# Swapping side chains in a minibinder against a NifU-related protein

The target is a NifU-related protein involved in Fe-S cluster formation, from Maricaulaceae.

Target sequence: MSEIYTNDLLELAADILHIGRLPDPDGSASRVSRICGSELTLDLKVADGRIADLGLEVKACALGQASASVFARAALGADLEEIRVTREALRLMLKEGAPAPNGRFSALKALQPAASYRQRHGSIMLAFDAAEQAFEAALSQD

Starting minibinder: QDPLRILREFFIKEFKYFQKNGFDRKDVQKLRRYFYKFAHKHFSRDTRKKFKRYFKQFIYMLLFIQ

Predicted structure:
Amino acid sequence: MSEIYTNDLLELAADILHIGRLPDPDGSASRVSRICGSELTLDLKVADGRIADLGLEVKACALGQASASVFARAALGADLEEIRVTREALRLMLKEGAPAPNGRFSALKALQPAASYRQRHGSIMLAFDAAEQAFEAALSQD
Amino acid sequence: QDPLRILREFFIKEFKYFQKNGFDRKDVQKLRRYFYKFAHKHFSRDTRKKFKRYFKQFIYMLLFIQ
């Protein structure tokens, strides 16, 4: 148990960037983990198919906050394909013991030990679930 | 030196203590009283706004610690 709460993970969890709501976002999403009740709301602005600005509110365990922190720190400039690939890689890392995601969100490897904490998987997925949904909402506007 | 960084280091130490020794909701009230008093004594108005956000996230970490 204590092995997952490394200093690196707790530093991420305690220092989430971009906290707050955006005025007039291009797309938004709210996600809830039904098992533990963690929740996250994400607002995005998208320009030229890439995240140009973001704001989030997070109510989650340390693992969920660390995942949200990794997203927030590296999200600017990401396109939808990067979000989708990372979301699936994260899901496989947790559910099937697959390698951690590569690329801009590679700090998610700090969460790899959480694969054995099945009740926390939903909390860990919140930011990337919300990112895919919010980005798709932003792109569906003309 | 960033005073909020020192405070976050203290929050991490407290999280590890409660993770090891157990967490009681009554501890939330004691932590809030102590840190808000500390923040009012030592932080500027702008720093207190940031402190409140960090403290809120730290409390969520504790409430979900189980």

Every structure and every effect on binding described here comes from computation rather than experiment.

## Phenylalanine in place of Tyr54, alanine in place of Gln57

The first candidate changes two residues in the binder's third helix. Tyr54 touches and hydrogen-bonds to the target's Asp15. Gln57 lies against target Ile19 and Gln65, hydrogen-bonding to the latter and to the backbone of target Val58.

The pair is predicted to diminish binding sharply, so the starting design remains the current lead. Both new residues touch only target Ala14. Neither side chain can form the old hydrogen bonds, which probably explains the loss, though their shares cannot be separated.

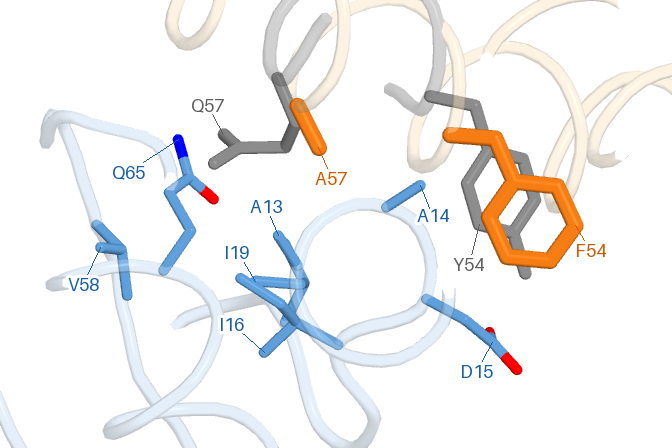
Phenylalanine in place of Tyr54 and alanine in place of Gln57, with old side chains gray, new ones orange and target residues, including Ala14, Asp15 and Gln65, blue. Here and below, any dashes link polar atoms that lie close in one sampled model; the description keeps to bonds found in a majority of the models.

## Leucine in place of Met61

Met61, also in the binder's third helix, rests against the target's Ala13 and Ala62.

Leucine here is expected to hurt binding badly. The model finds no reliable placement for this candidate, so its contacts are unknown. Both side chains are hydrophobic, which suggests that shape matters: flexible, unbranched methionine may fit where leucine cannot.

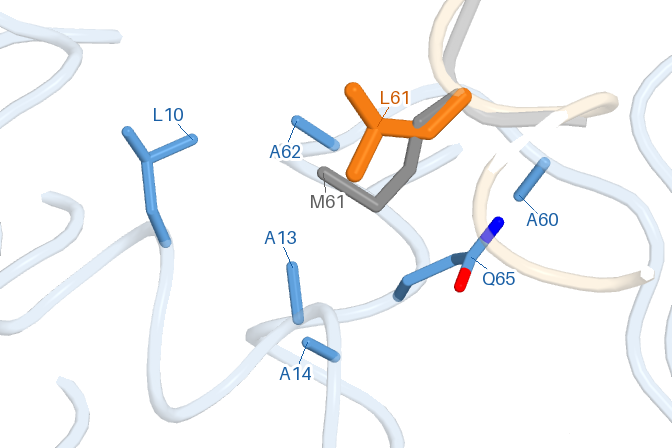
Leucine in place of Met61, near target Ala13, Ala14 and Ala62.

## Tyrosine in place of Phe15, serine in place of Met61

Phe15, in the binder's first helix, touches target Tyr5, Leu10 and Ala62. Binder Met61 shares that alanine and also meets target Ala13.

This candidate is far less likely to bind, by the model, and its bound arrangement is uncertain. Putting two hydroxyl groups into a largely nonpolar patch may be costly, as may the space left by the small serine.

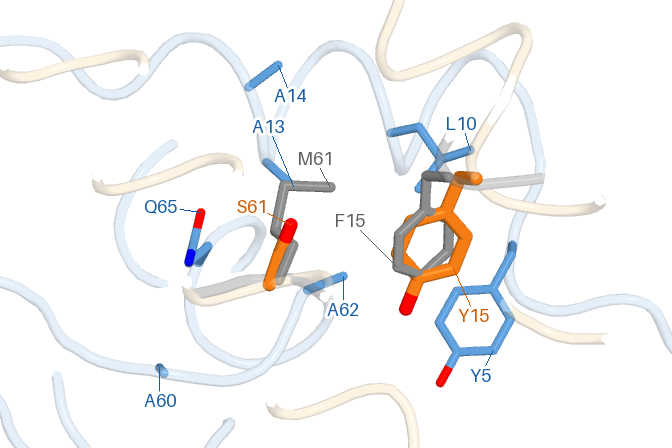
Tyrosine in place of Phe15 and serine in place of Met61, with target Tyr5, Leu10, Ala13 and Ala62.

## Leucine in place of Tyr60, phenylalanine in place of Met61

The binder's Tyr60 lies against target Lys59, while its neighbor Met61 meets target Ala13 and Ala62.

Together, the swaps are predicted to be strongly deleterious. No dependable structure of the complex emerges. A rigid ring may fit poorly in methionine's space, although the change at position 60 could also contribute.

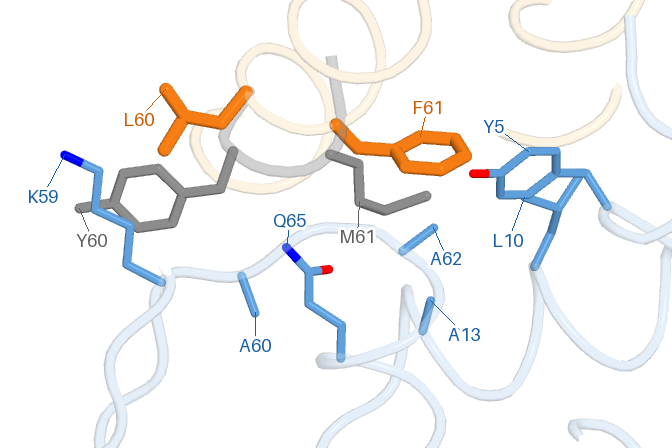
Leucine in place of Tyr60 and phenylalanine in place of Met61, beside target Ala13, Lys59 and Ala62.

## Tyrosine in place of Arg8, phenylalanine in place of Gln57

Arg8, in the binder's first helix, touches target Ala14 and forms a salt bridge with target Asp15. Binder Gln57 hydrogen-bonds to the target's Val58 backbone and Gln65.

The two aromatic replacements are predicted to impair binding severely. The model cannot place the binder with confidence. A plausible cause is that tyrosine lacks the charge for the salt bridge, while phenylalanine lacks glutamine's hydrogen-bonding amide.

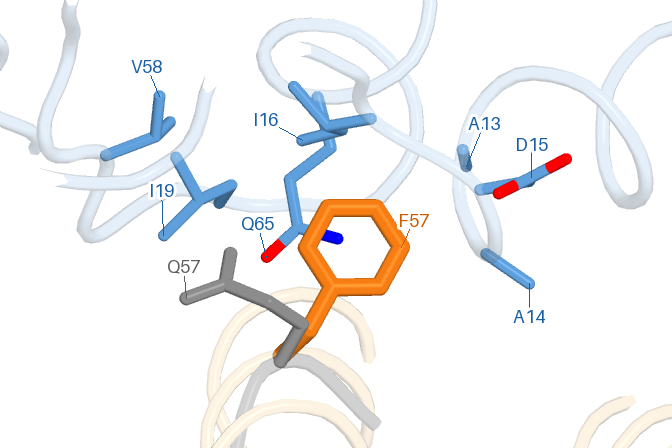
Phenylalanine in place of Gln57, overlaid on the earlier design's pose near target Ile19, Val58 and Gln65.

## Glutamate in place of Arg5

This swap reverses a charge in the binder's first helix, where Arg5 makes no lasting contact with the target.

It is expected to hurt binding. Glu5 finds no steady partner either, but binder Arg8 loses its packing against target Ala14 and Asp15. The new negative charge, one helical turn away, may draw Arg8 aside or repel this acidic stretch of the target.

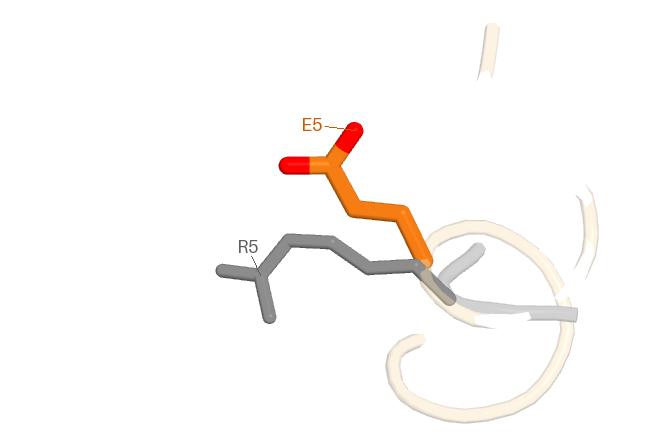
Glutamate in place of Arg5, with the old binder overlaid on the new pose and no target residue near enough to draw.

## Glutamate in place of Tyr60

The binder's Tyr60 has a single partner, the target's Lys59.

Glutamate here is predicted to diminish binding. It still touches the lysine, but no salt bridge appears despite the opposite charges. A broad aromatic ring may simply cover lysine's long hydrocarbon stem better.

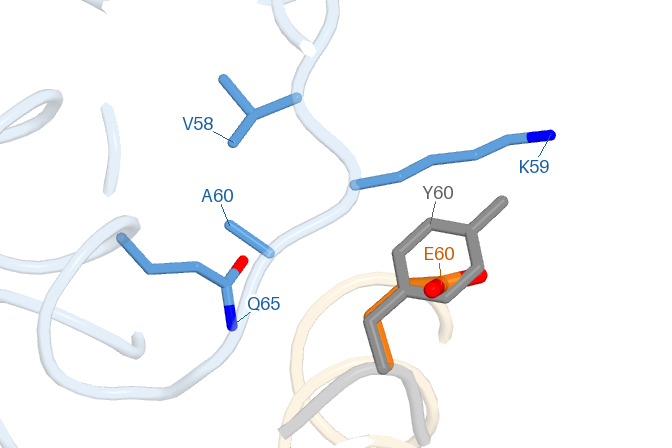
Glutamate in place of Tyr60, next to target Lys59.

## Leucine in place of Tyr60

This candidate again replaces the binder ring that lies against target Lys59, now with leucine and no accompanying swap.

It is less likely to bind than the current lead, by the model. Leu60 keeps the lysine contact, while binder Arg8 loses touch with target Ala14. Since both glutamate and leucine fall short, the ring's size or flat face probably matters.

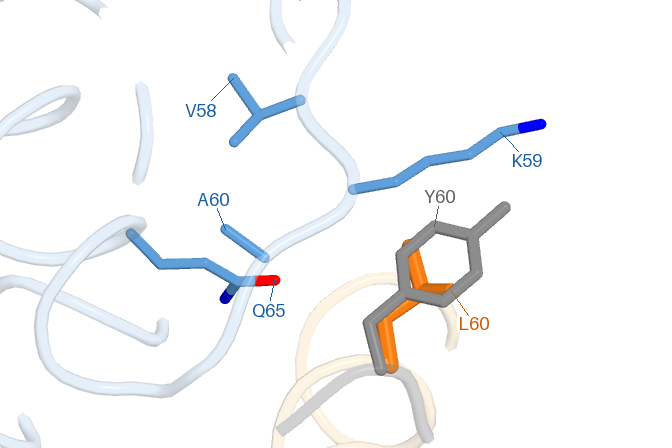
Leucine in place of Tyr60, with target Val58, Lys59 and Ala60.

## Asparagine in place of Phe64, glutamate in place of Gln66

Near the end of the binder's third helix, Phe64 nestles among target Gly37, Ser38, Lys59, Ala60 and Cys61. The binder's last residue, Gln66, hydrogen-bonds through its backbone to target Arg120.

The combination is predicted to impair binding greatly, and it yields no trustworthy pose. Small, polar asparagine probably covers the ring's site poorly, but an effect of the added charge cannot be excluded.

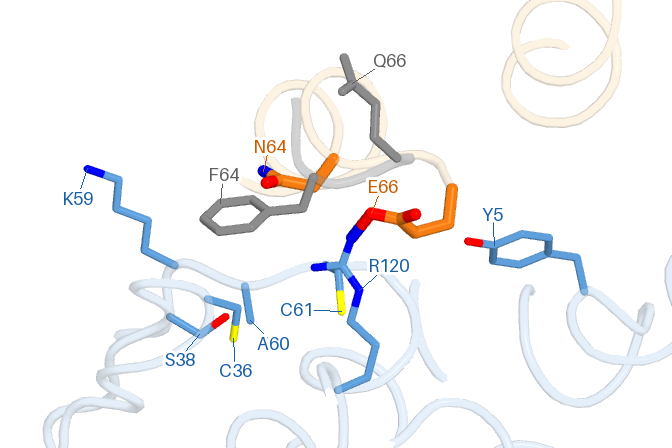
Asparagine in place of Phe64 and glutamate in place of Gln66, near target Ser38, Cys61 and Arg120.

## Glutamine in place of Glu9

Glu9, in the binder's first helix, has no stable target partner. Glutamine keeps its size and removes its charge.

The swap is predicted to boost binding, and this candidate becomes the current lead. Gln9 hydrogen-bonds to the target's Glu11. The amide seems to turn a repulsion between two acids into a favorable contact.

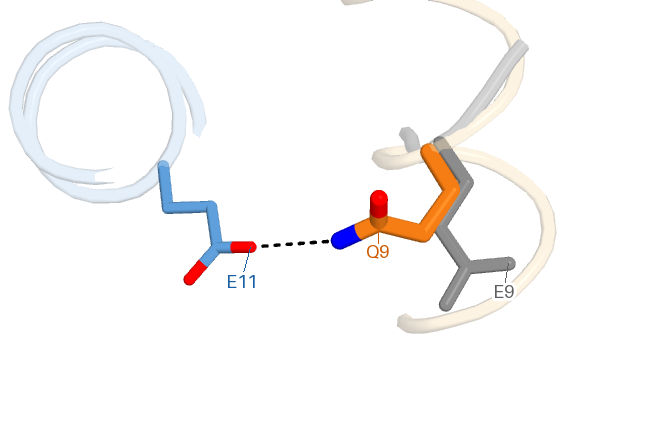
Glutamine in place of Glu9, beside target Glu11.

## Alanine in place of Pro3, methionine in place of Phe64

With Gln9 carried forward, this candidate changes both ends of the binder. Pro3 sits in a loop without steady target contact, while Phe64 spans target Gly37, Ser38 and Lys59 through Cys61.

The pair is predicted to be highly deleterious. Ala3 gains no partner, and Met64 no longer reaches target Gly37 or Ser38. Binder Arg8 and Gln57 also lose packing against target Ala14 and Gln65, respectively. This wider loosening may explain the result, but it cannot be assigned to either swap alone.

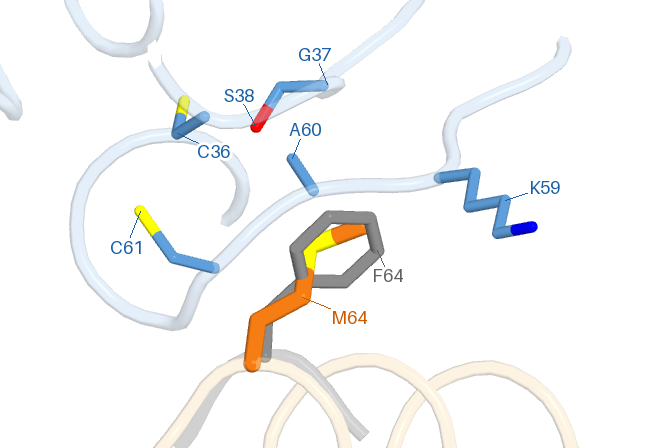
Methionine in place of Phe64, among target Gly37, Ser38, Lys59 and Cys61.

## Arginine in place of Ile12, leucine in place of Gln57

Ile12, in the binder's first helix, leans on target Leu10 and Glu11. Binder Gln57 touches target Ile19 and bonds to target Val58 and Gln65.

By the model, this candidate is much less likely to bind, and its position on the target is unresolved. Leucine cannot supply glutamine's side-chain hydrogen bonds, and charged arginine may suit target Leu10 poorly.

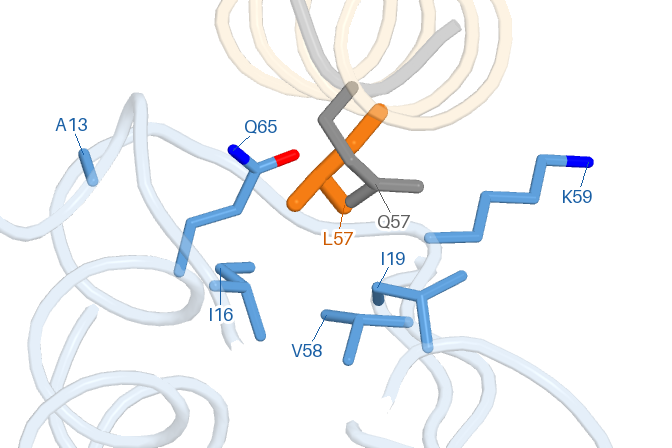
Leucine in place of Gln57, superimposed on the earlier design's pose with target Ile19, Val58 and Gln65.

## Phenylalanine in place of Ile12, glutamate in place of Arg53

Binder Ile12 contacts target Leu10 and Glu11, while Arg53, in the binder's third helix, touches target Ile19.

These swaps are expected to hurt binding severely. Both positions keep their partners, and Phe12 adds target Asn7. However, binder Arg8 loses packing against target Ala14 and Asp15, as does binder Lys16 against target Leu10. The ring may crowd its neighbors, or the added acid may be unwelcome near an acidic surface.

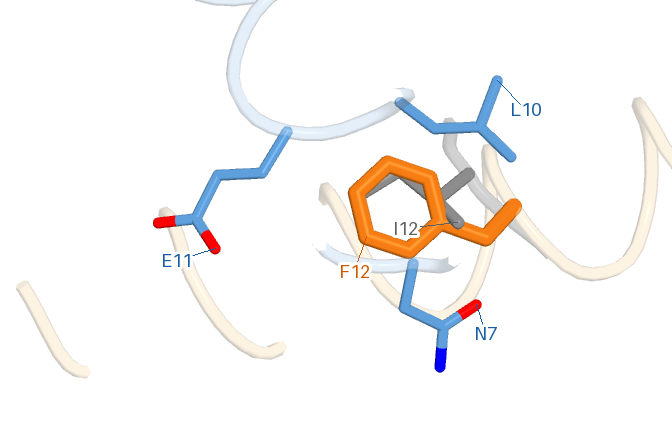
Phenylalanine in place of Ile12, with target Asn7, Leu10 and Glu11.

## Tryptophan in place of Phe58, leucine in place of Ile65

Both positions lie in the binder's third helix. Phe58 has no consistent target contact, and Ile65 only grazes target Tyr5 and Arg120.

The pair is predicted to improve binding, and both swaps join Gln9 in the current lead. Trp58 rests against target Ala14 and hydrogen-bonds to its backbone, while Leu65 just brushes target Tyr5.

Elsewhere, binder Arg8 gains a salt bridge to target Glu11, binder Gln19 reaches target Ser2, and binder Tyr54 bonds to the backbone of target Ile16. In exchange, binder Gln57 loses packing against target Gln65, and binder Gln66 loses its bond to target Arg120. Tryptophan's ring NH, a donor that phenylalanine lacks, is a plausible source of the gain, though neither swap is tested alone.

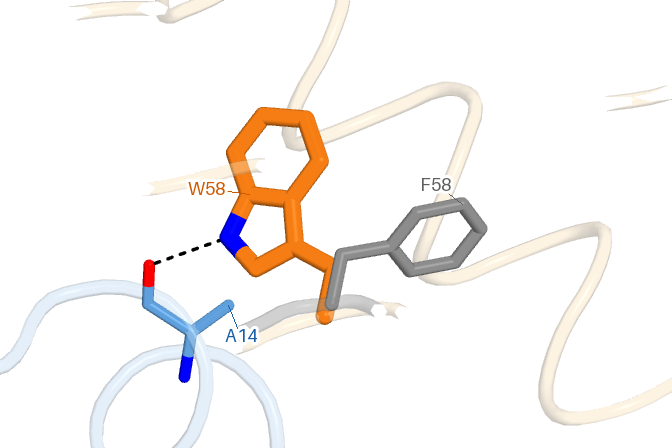
Tryptophan in place of Phe58, next to target Ala14.

## Isoleucine in place of both Arg53 and Phe64

Binder Arg53 touches target Ile19. Binder Phe64 covers target Gly37, Ser38 and Lys59 through Cys61, and its backbone now bonds to target Arg120.

The double swap is predicted to be roughly neutral, and the current lead stays. Ile53 keeps its partner, but Ile64 retains only target Lys59 through Cys61, and binder Gln57 loses a hydrogen bond to target Gln65. The contacts do not explain why these losses are tolerated.

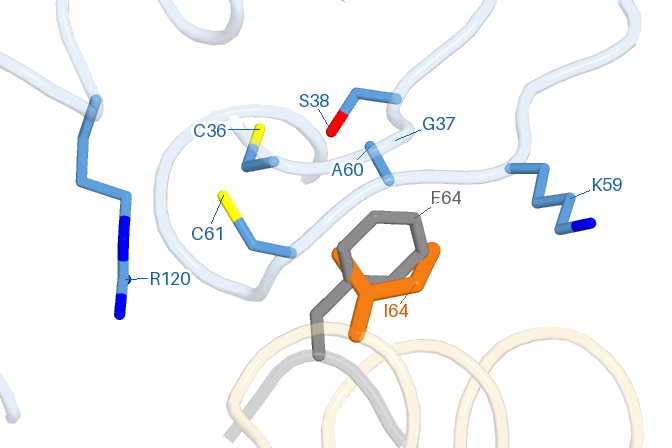
Isoleucine in place of Phe64, near target Gly37, Lys59, Cys61 and Arg120.

## Asparagine in place of Gln57

In the current lead, Gln57 hydrogen-bonds to the target's Val58 backbone and, through both side chain and backbone, to target Gln65. Asparagine offers the same amide on a chain one carbon shorter.

The swap is predicted to diminish binding greatly. Asn57 touches target Gln65 but makes none of those bonds. Binder Trp58 also loses its hold on target Ala14, and binder Arg8 its salt bridge to target Glu11. The amide apparently needs glutamine's full reach.

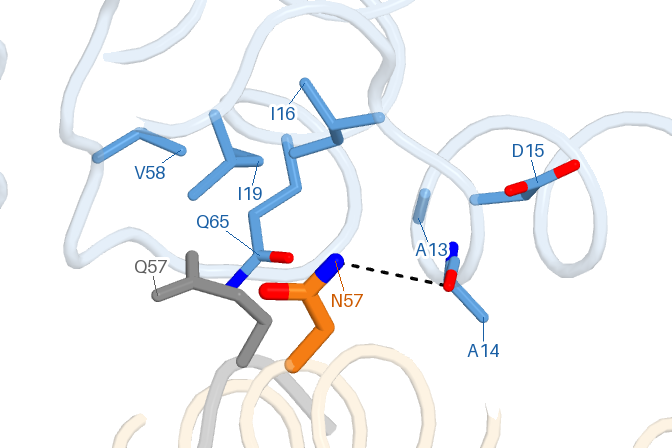
Asparagine in place of Gln57, with target Ala14, Val58 and Gln65.

## Leucine in place of Phe15, glutamine in place of Arg53

The binder's Phe15 spans target Tyr5, Leu10 and Ala62, and its Arg53 meets target Ile19.

This candidate is predicted to impair binding and is not kept. Gln53 preserves its contact, but Leu15 reaches only target Leu10. Binder Met61 gains a contact with target Gln65, yet binder Gln19 leaves target Ser2, and hydrogen bonds to target Gln65 and Arg120 disappear. Leucine may be too small for this patch, although Gln53 could share responsibility.

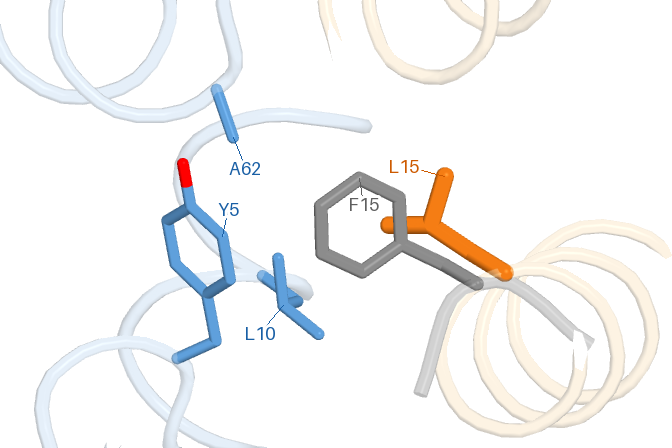
Leucine in place of Phe15, among target Tyr5, Leu10 and Ala62.

## The resulting design

The best design overall carries glutamine in place of Glu9, tryptophan in place of Phe58 and leucine in place of Ile65. Together they are predicted to improve binding greatly over the start, with a confidently modelled interface.

Final sequence: QDPLRILRQFFIKEFKYFQKNGFDRKDVQKLRRYFYKFAHKHFSRDTRKKFKRYFKQWIYMLLFLQ

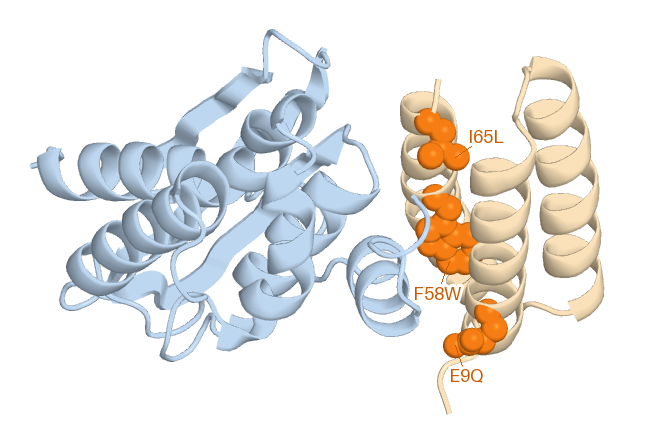
The whole final complex, with the target pale blue, the binder pale orange and side chains that differ from the start as orange spheres.

## What this target wants from a binder

The predictions favor a hydrophobic center built from the binder's first and third helices. Ile12, Phe15 and Met61 cover the target's Tyr5, Leu10, Ala13 and Ala62, and even leucine is a poor substitute for that methionine. Tyrosine is preferred at binder position 60, against target Lys59. Phenylalanine gives the broadest coverage at position 64, though isoleucine is tolerated alongside Ile53.

Around this center, the model favors well-placed hydrogen bonds. Binder position 57 needs glutamine's length to reach target Val58 and Gln65. In the best design, binder Tyr54 bonds to target Asp15 and Ile16, and binder Trp58, introduced with Leu65, bonds to the backbone of target Ala14.

Near the target's acidic Glu11 and Asp15, the predictions favor positive or neutral binder residues: Arg5, Arg8 and Gln9. They argue against adding acids there, shortening Gln57 or removing its amide, and putting polar side chains into the hydrophobic center.